Designing a minibinder for a CoA-binding protein from Balneolales

The chemical problem at this site is its mixed surface: hydrophobic side chains lie among acidic and basic ones, so a binder must cover greasy patches without stranding charges. The starting binder has 74 residues and meets the target with two helices. All structures and binding outcomes here come from computer prediction, with nothing measured in an assay.

Target sequence: MRATKELSKETDQVEQLLEKVQTIAVVGISRNRHRDSQYVARYLQNAGYKVVPVNPAADEILGEKSYPDLQSIPFPVDVVDIFRRPEDIPEVVDEALSINPKVIWLQLGTGDHPEEREKAASKNITFVQKRCIKVDHQFLIRPKKEKQAS

Starting binder: QKEELEEELSFILLFMFFLADFFFKFLKKAKLSREEWIEYYALFLLLMDLMAEKFAKFREALEEEEEEEEEEEQ

A model of the two together, with the target as the first chain:
């Protein structure tokens, strides 16, 4: 069971990574604008990140070329942001590990994956789960940008 | 029915983000220190995780049977 102090330390790490990353692949992004995956991807795009959709059923999402898998992306990816079912996560994480991102991020509702966390740790890849990247950016990054602009 | 379930799922997703927006605006007005901000945000994260766990059951049912088919058929 996570204590709030432990969660606060993780939050500091998340804040720092969100300030440094640029290219975010979004795996399991839906074409349906009413799904959380597209809402989050739109938010990230509006926040200035390069969003790379990964959905084999689409050619384009949010004005960006959609790739059928992570391995077909022809440039480095900083964050792999994953919206998939809990049972799919082991396979998707193995794919994500193969492209050596800085961060693997499991969105809310994907379950708890201690084994995949260990795999990422063995490759010095930051593993985040049980958080939403949009909400983290909203609470951790936007207030700083607003203070800087005033 | 499928249509009603999809509408309820959309509402829940919108509600979660509405709640985040509301809480964010509320915390901004309180003019908290960083330590206080992180503490309240940590409590909110626990709530979001709980809601997402409950939500995952509905999401799984919809994804397995409807979303890609509906987009392709329409």
């Amino acid at each position: 069971m996570r204590a709030t102090k432990e969660l606060s330390k993780e939050t500091d790490q998340v804040e720092q990574l969100l300030e440094k990353v640029q290219t975010i692949a979004v795996v399991g992004i839906s074409r349906n604008r009413h799904r959380d995956s597209q809402y989050v991807a739109r938010y990230l795009q509006n926040a200035g990140y390069k969003v790379v959709p990964v959905n084999p059923a689409a050619d384009e999402i949010l004005g960006e070329k959609s790739y059928p898998d992570l391995q077909s992306i022809p440039f480095p990816v900083d964050v792999v942001d994953i919206f998939r079912r809990p049972e799919d996560i082991p396979e998707v994480v193995d794919e994500a590990l193969s492209i050596n991102p800085k961060v693997i991020w499991l969105q809310l509702g994907t379950g708890d994956h201690p084994e995949e966390r260990e795999k990422a740790a063995s490759k010095n890849i930051t593993f985040v789960q049980k958080r939403c990247i949009k909400v983290d950016h909203q609470f951790l990054i936007r207030p700083k940008k607003e203070k800087q602009a005033s | 029915q499928k249509e009603e379930l999809e509408e309820e799922l959309s509402f829940i997703l919108l509600f979660m983000f509405f709640l985040a927006d509301f809480f964010f605006k509320f915390l901004k007005k309180a003019k908290l220190s960083r330590e206080e901000w992180i503490e309240y945000y940590a409590l909110f994260l626990l709530l979001m995780d709980l809601m997402a766990e409950k939500f995952a059951k509905f999401r799984e049912a919809l994804e397995e049977e409807e979303e890609e088919e509906e987009e392709e058929e329409q």

Each design makes substitutions in the best binder so far, the parent sequence, and is compared with it.

1. Problem: Binder Leu9, in the first helix, grazes target Arg35. What does p.Leu9Lys do to affinity? Solution: It leaves predicted affinity about the same, and the parent sequence stays. Lys9 finds no steady partner, suggesting this position contributes little.

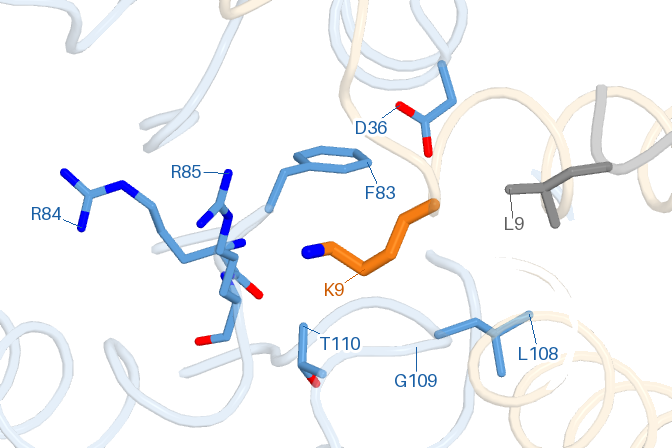
Overlay of p.Leu9Lys near target Asp36, Arg85 and Leu108, with the old side chain gray, the new orange and target residues blue. In every panel, a dashed line is a polar contact in that particular model; a bond that most other predictions lack is treated as absent in the text.

2. Problem: Binder Glu63, in the second helix, brushes target Arg85. What's the likely effect of p.Glu63Lys? Solution: Likely no real change, so it is not kept. Lys63 sits near the like-charged Arg85, perhaps too loosely to matter.

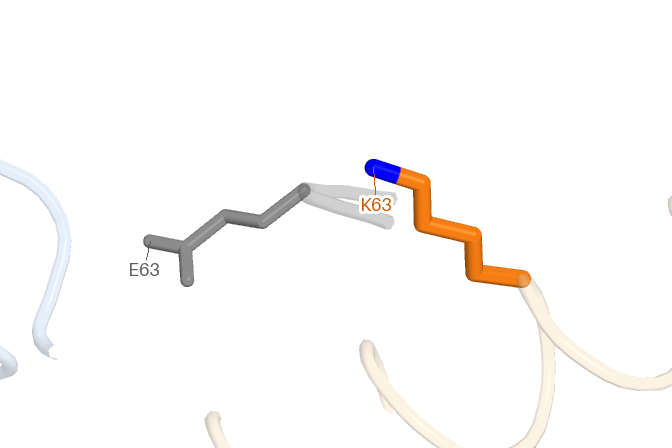
Overlay of p.Glu63Lys, with no target residue close enough to draw.

3. Problem: Binder Phe24 rests against target Phe139 and Pro143, and binder Met48 against target Leu108 and Val135. How do p.Phe24Ile and p.Met48Asp alter the interaction? Solution: The predicted interaction is greatly diminished, and both are dropped. No reliable binding arrangement emerges. Losing an aromatic ring or pushing a charge into a hydrophobic patch could each be responsible.

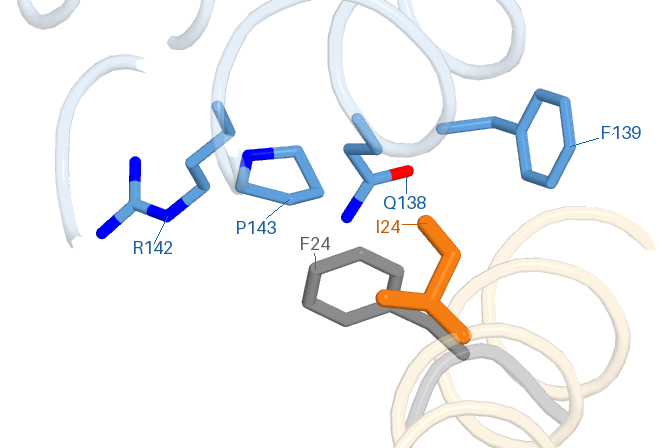
The p.Phe24Ile site with target Gln138, Phe139, Arg142 and Pro143.

4. Problem: Binder Leu45 lightly touches target Leu7, Arg131 and Asp136, while binder Glu67 has no steady partner. Do p.Leu45Phe and p.Glu67Lys make the binder stick better? Solution: No, predicted binding is far worse, and neither is kept. Phe45 leans on Arg131 and Lys67 stays free. These contacts do not explain the loss, though the ring may be too bulky.

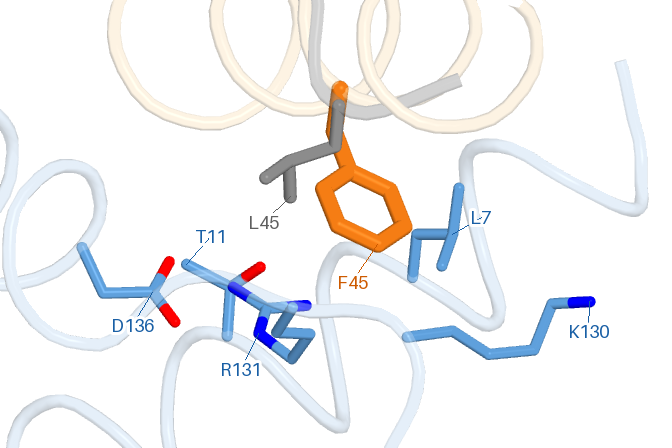
The p.Leu45Phe site with target Leu7, Arg131 and Asp136.

5. Problem: Binder Tyr41, in the second helix, lies against target Val135 and Phe139 and hydrogen-bonds to both their neighbor Asp136 and the target backbone. How would binding shift with p.Tyr41Lys? Solution: It would likely weaken sharply, so tyrosine stays. The complex cannot be modelled with confidence. Lysine could in principle pair with Asp136, but presumably cannot replace a broad ring with a precisely placed hydroxyl.

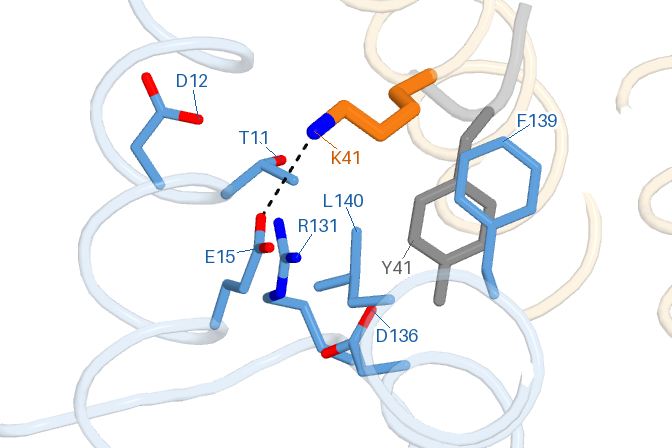
The p.Tyr41Lys site with target Asp136, Phe139 and Leu140.

6. Problem: Binder Phe23 contacts target Phe139, and binder Glu68 has no lasting contact. Is the p.Phe23Leu, p.Glu68Asn variant better, worse or a tie? Solution: A predicted tie, and it is set aside. Leu23 still meets Phe139 and Asn68 remains unengaged, so an aliphatic side chain seems sufficient at 23.

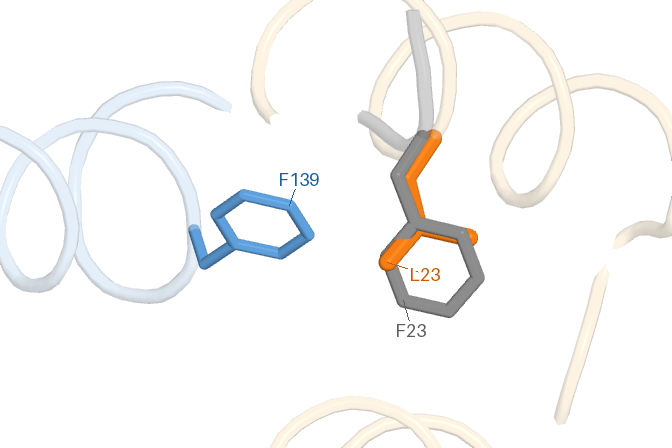
The p.Phe23Leu site with target Phe139.

7. Problem: Binder Tyr41 offers both hydrogen bonds and a ring to the target's Val135 to Phe139 stretch. What does p.Tyr41Ile do to affinity? Solution: It greatly reduces predicted affinity and is discarded. Again there is no trustworthy placement. Since neither lysine nor isoleucine serves, the position probably needs tyrosine's shape, its hydroxyl or both.

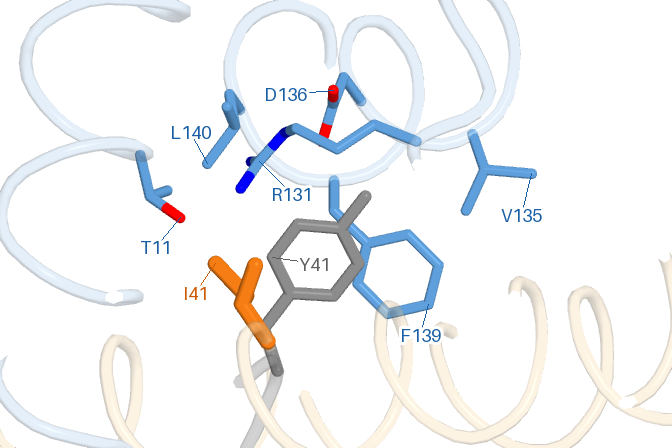
The p.Tyr41Ile variant laid onto the earlier pose, with target Val135, Asp136 and Phe139.

8. Problem: Binder Ala42 and Leu46 both sit against target Thr4 and Leu7. What's the likely effect of p.Ala42Tyr with p.Leu46Val? Solution: Likely a loss in binding, so the parent sequence stands. Tyr42 keeps only Leu7, and Val46 loses steady contact. Added bulk at 42 or shorter reach at 46 may outweigh the hydrogen bonds gained elsewhere.

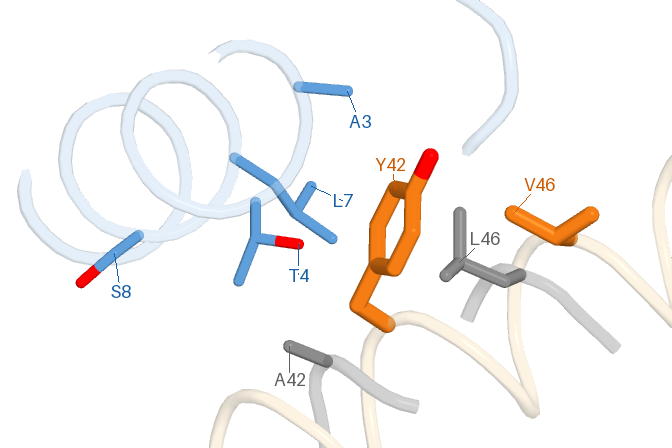
The p.Ala42Tyr and p.Leu46Val sites with target Thr4, Leu7 and Ser8.

9. Problem: Binder Glu63 only skims target Arg85. How does p.Glu63Gln alter the interaction? Solution: It leaves the predicted interaction essentially unaltered and is not adopted. Gln63 brushes target Arg35, Arg84 and Arg85. Negative, positive and neutral residues fare alike here, suggesting a peripheral position.

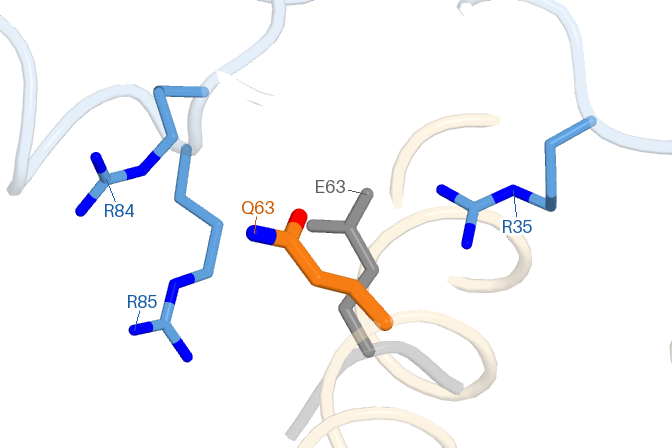
The p.Glu63Gln site with target Arg35, Arg84 and Arg85.

10. Problem: Binder Phe24 covers target Phe139 and Pro143, and binder Ala42 meets target Thr4 and Leu7. Do p.Phe24Tyr and p.Ala42Glu make the binder stick better? Solution: Yes, predicted binding improves, and this becomes the parent sequence. Tyr24 keeps the old contacts, adds target Gln138 and Arg142, and hydrogen-bonds to target Glu146. Glu42 retains Leu7 and hydrogen-bonds to target Ser8 and Thr11. The binder shifts, and its Tyr41 loses a backbone hydrogen bond to target Val135. Both substitutions plausibly satisfy polar groups bordering hydrophobic patches, but neither can be credited alone.

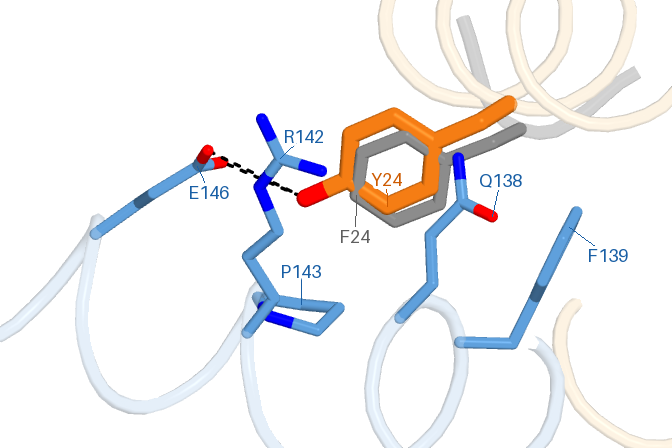
The p.Phe24Tyr site with target Phe139, Arg142, Pro143 and Glu146.

11. Problem: Binder Phe17, in the first helix, nestles among target Asp36, Tyr39, Val40, Cys132 and Val135. Binder Glu42 touches target Leu7 and bonds to target Ser8 and Thr11. How would binding shift with p.Phe17Tyr and p.Glu42Val? Solution: It would probably not shift, and neither is kept. Tyr17 holds all its partners except Asp36, while Val42 meets target Thr4 and Leu7. Hydrophobic contact may make up for the lost hydrogen bonds.

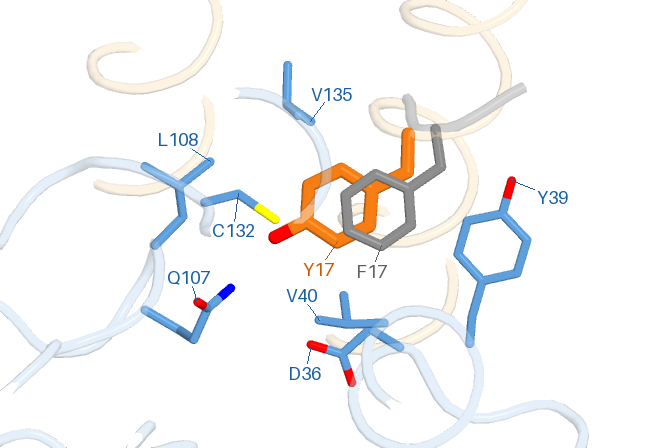
The p.Phe17Tyr site with target Tyr39, Val40, Cys132 and Val135.

12. Problem: Binder Asp49 and Glu53 form salt bridges with target Lys130, and Asp49 also touches target Leu108. Is the p.Asp49Glu, p.Glu53Ala variant better, worse or a tie? Solution: A predicted tie, leaving the parent sequence unchanged. Glu49 still touches both residues and Ala53 touches none. Both bridges vanish, so they may be worth little, as is common where water competes.

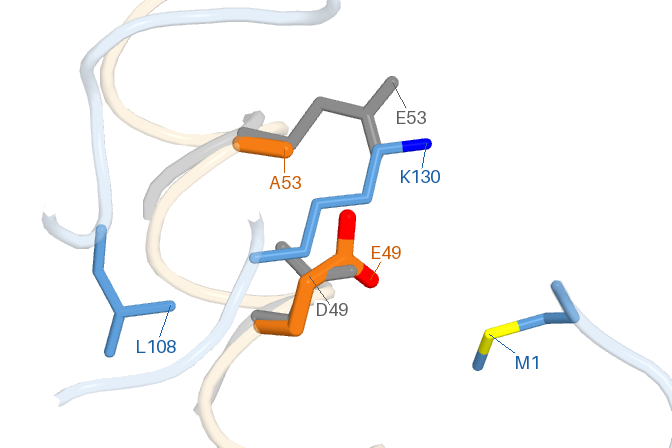
The p.Asp49Glu and p.Glu53Ala sites with target Leu108 and Lys130.

13. Problem: Binder Ser10 grazes target Arg35 and Asp36, and binder Leu14 lies on target Tyr39. What do p.Ser10Asn and p.Leu14Met do to affinity? Solution: They leave predicted affinity roughly level and are not retained. Asn10 hydrogen-bonds to Arg35 and the backbone of target His34, and Met14 adds Asp36. The new contacts may only repay the cost of shedding water and ordering longer side chains.

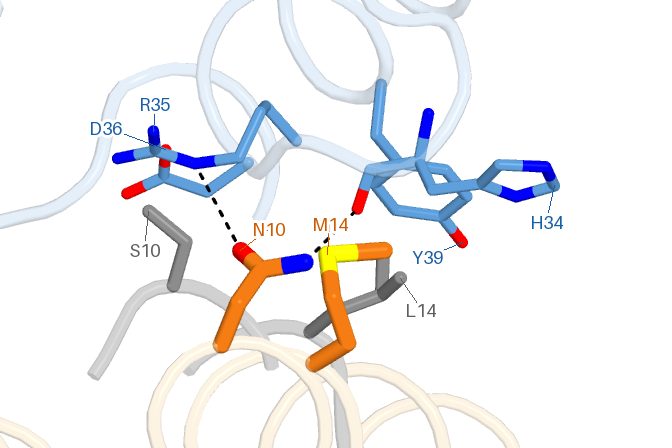
The p.Ser10Asn and p.Leu14Met sites with target His34, Arg35, Asp36 and Tyr39.

14. Problem: In the parent sequence, binder Arg59 makes only glancing contact with target Arg85. What's the likely effect of p.Arg59Lys? Solution: Likely no real change, so arginine stays. Lys59 keeps the charge and has no steady partner, and there was apparently little to lose.

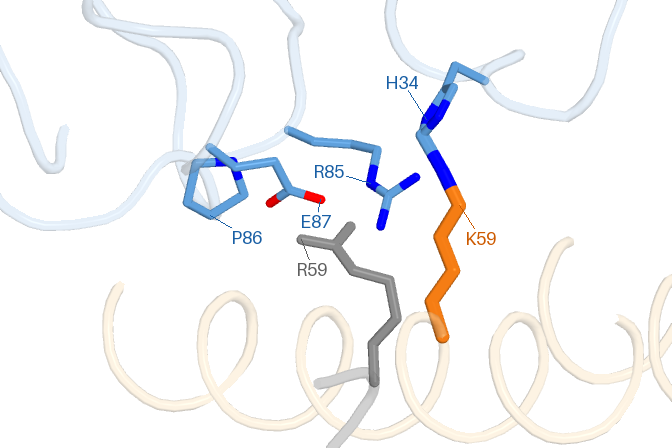
The p.Arg59Lys site with target Arg85, Pro86 and Glu87.

15. Problem: Binder Glu42 engages target Leu7, Ser8 and Thr11, while binder Glu60 sits near the like-charged target Glu87. How do p.Glu42Tyr and p.Glu60Thr alter the interaction? Solution: The predicted interaction is diminished, and both are dropped. Tyr42 contacts target Thr4, Leu7 and Ser8, bonding to the Ser8 backbone. Thr60 has no partner, and the binder moves. Both designs carrying Tyr42 lose ground, hinting at crowding, although each has a second substitution.

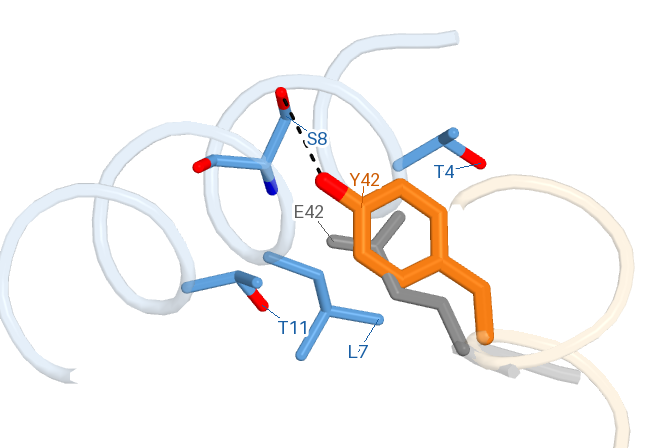
The p.Glu42Tyr site with target Thr4, Leu7, Ser8 and Thr11.

16. Problem: Binder Ala56, in the second helix, just reaches target Gly109. Does p.Ala56Leu make the binder stick better? Solution: Yes, predicted binding improves, and it is kept. Leu56 settles against target Pro86 and Gly109, probably filling space that alanine leaves empty. Binder Glu6 and Leu13 also gain contact with target Arg85 and Leu108 respectively, and binder Glu60 no longer lies close to target Glu87.

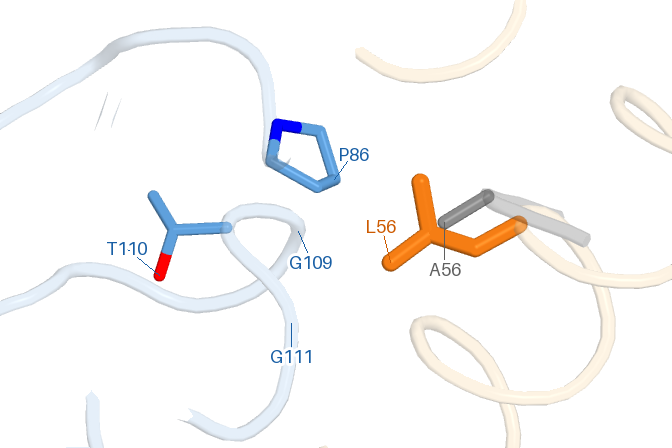
The p.Ala56Leu site with target Pro86, Gly109, Thr110 and Gly111.

The best design carries p.Phe24Tyr, p.Ala42Glu and p.Ala56Leu. It is predicted to bind far better than the start, with a confidently modelled interface.

Final binder: QKEELEEELSFILLFMFFLADFFYKFLKKAKLSREEWIEYYELFLLLMDLMAEKFLKFREALEEEEEEEEEEEQ

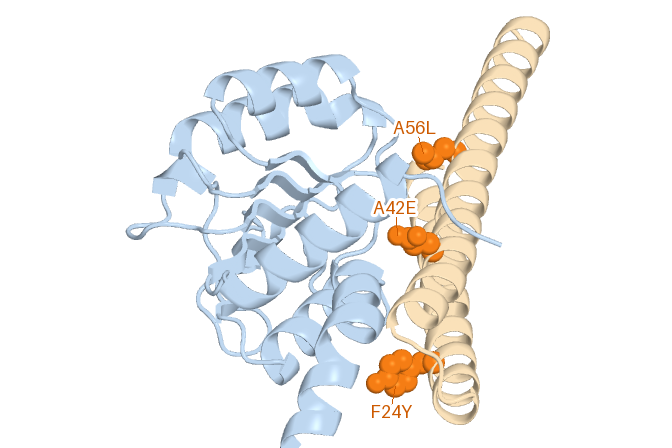
The final complex, with the target pale blue, the binder pale orange and substituted side chains as orange spheres.

What does this target want? The predictions favor hydrophobic contact edged with hydrogen bonds. Binder Tyr41 is the clearest requirement, lying against target Val135 and Phe139 while bonding to target Asp136. Around it, the favored binder has an aromatic ring at 17 beside target Tyr39 and Val40, tyrosine at 24 reaching target Glu146, methionine at 48 on target Leu108 and Val135, and leucine at 56 against target Pro86 and Gly109. Binder position 42 appears to accept glutamate or valine.

The predictions argue against lysine or isoleucine at binder position 41. On weaker evidence from paired substitutions, they also disfavor Ile24, Asp48, Phe45, Val46 and Tyr42 in the binder. Changes tried at its positions 9, 59 and 63, and the loss of its salt bridges to target Lys130, make little predicted difference.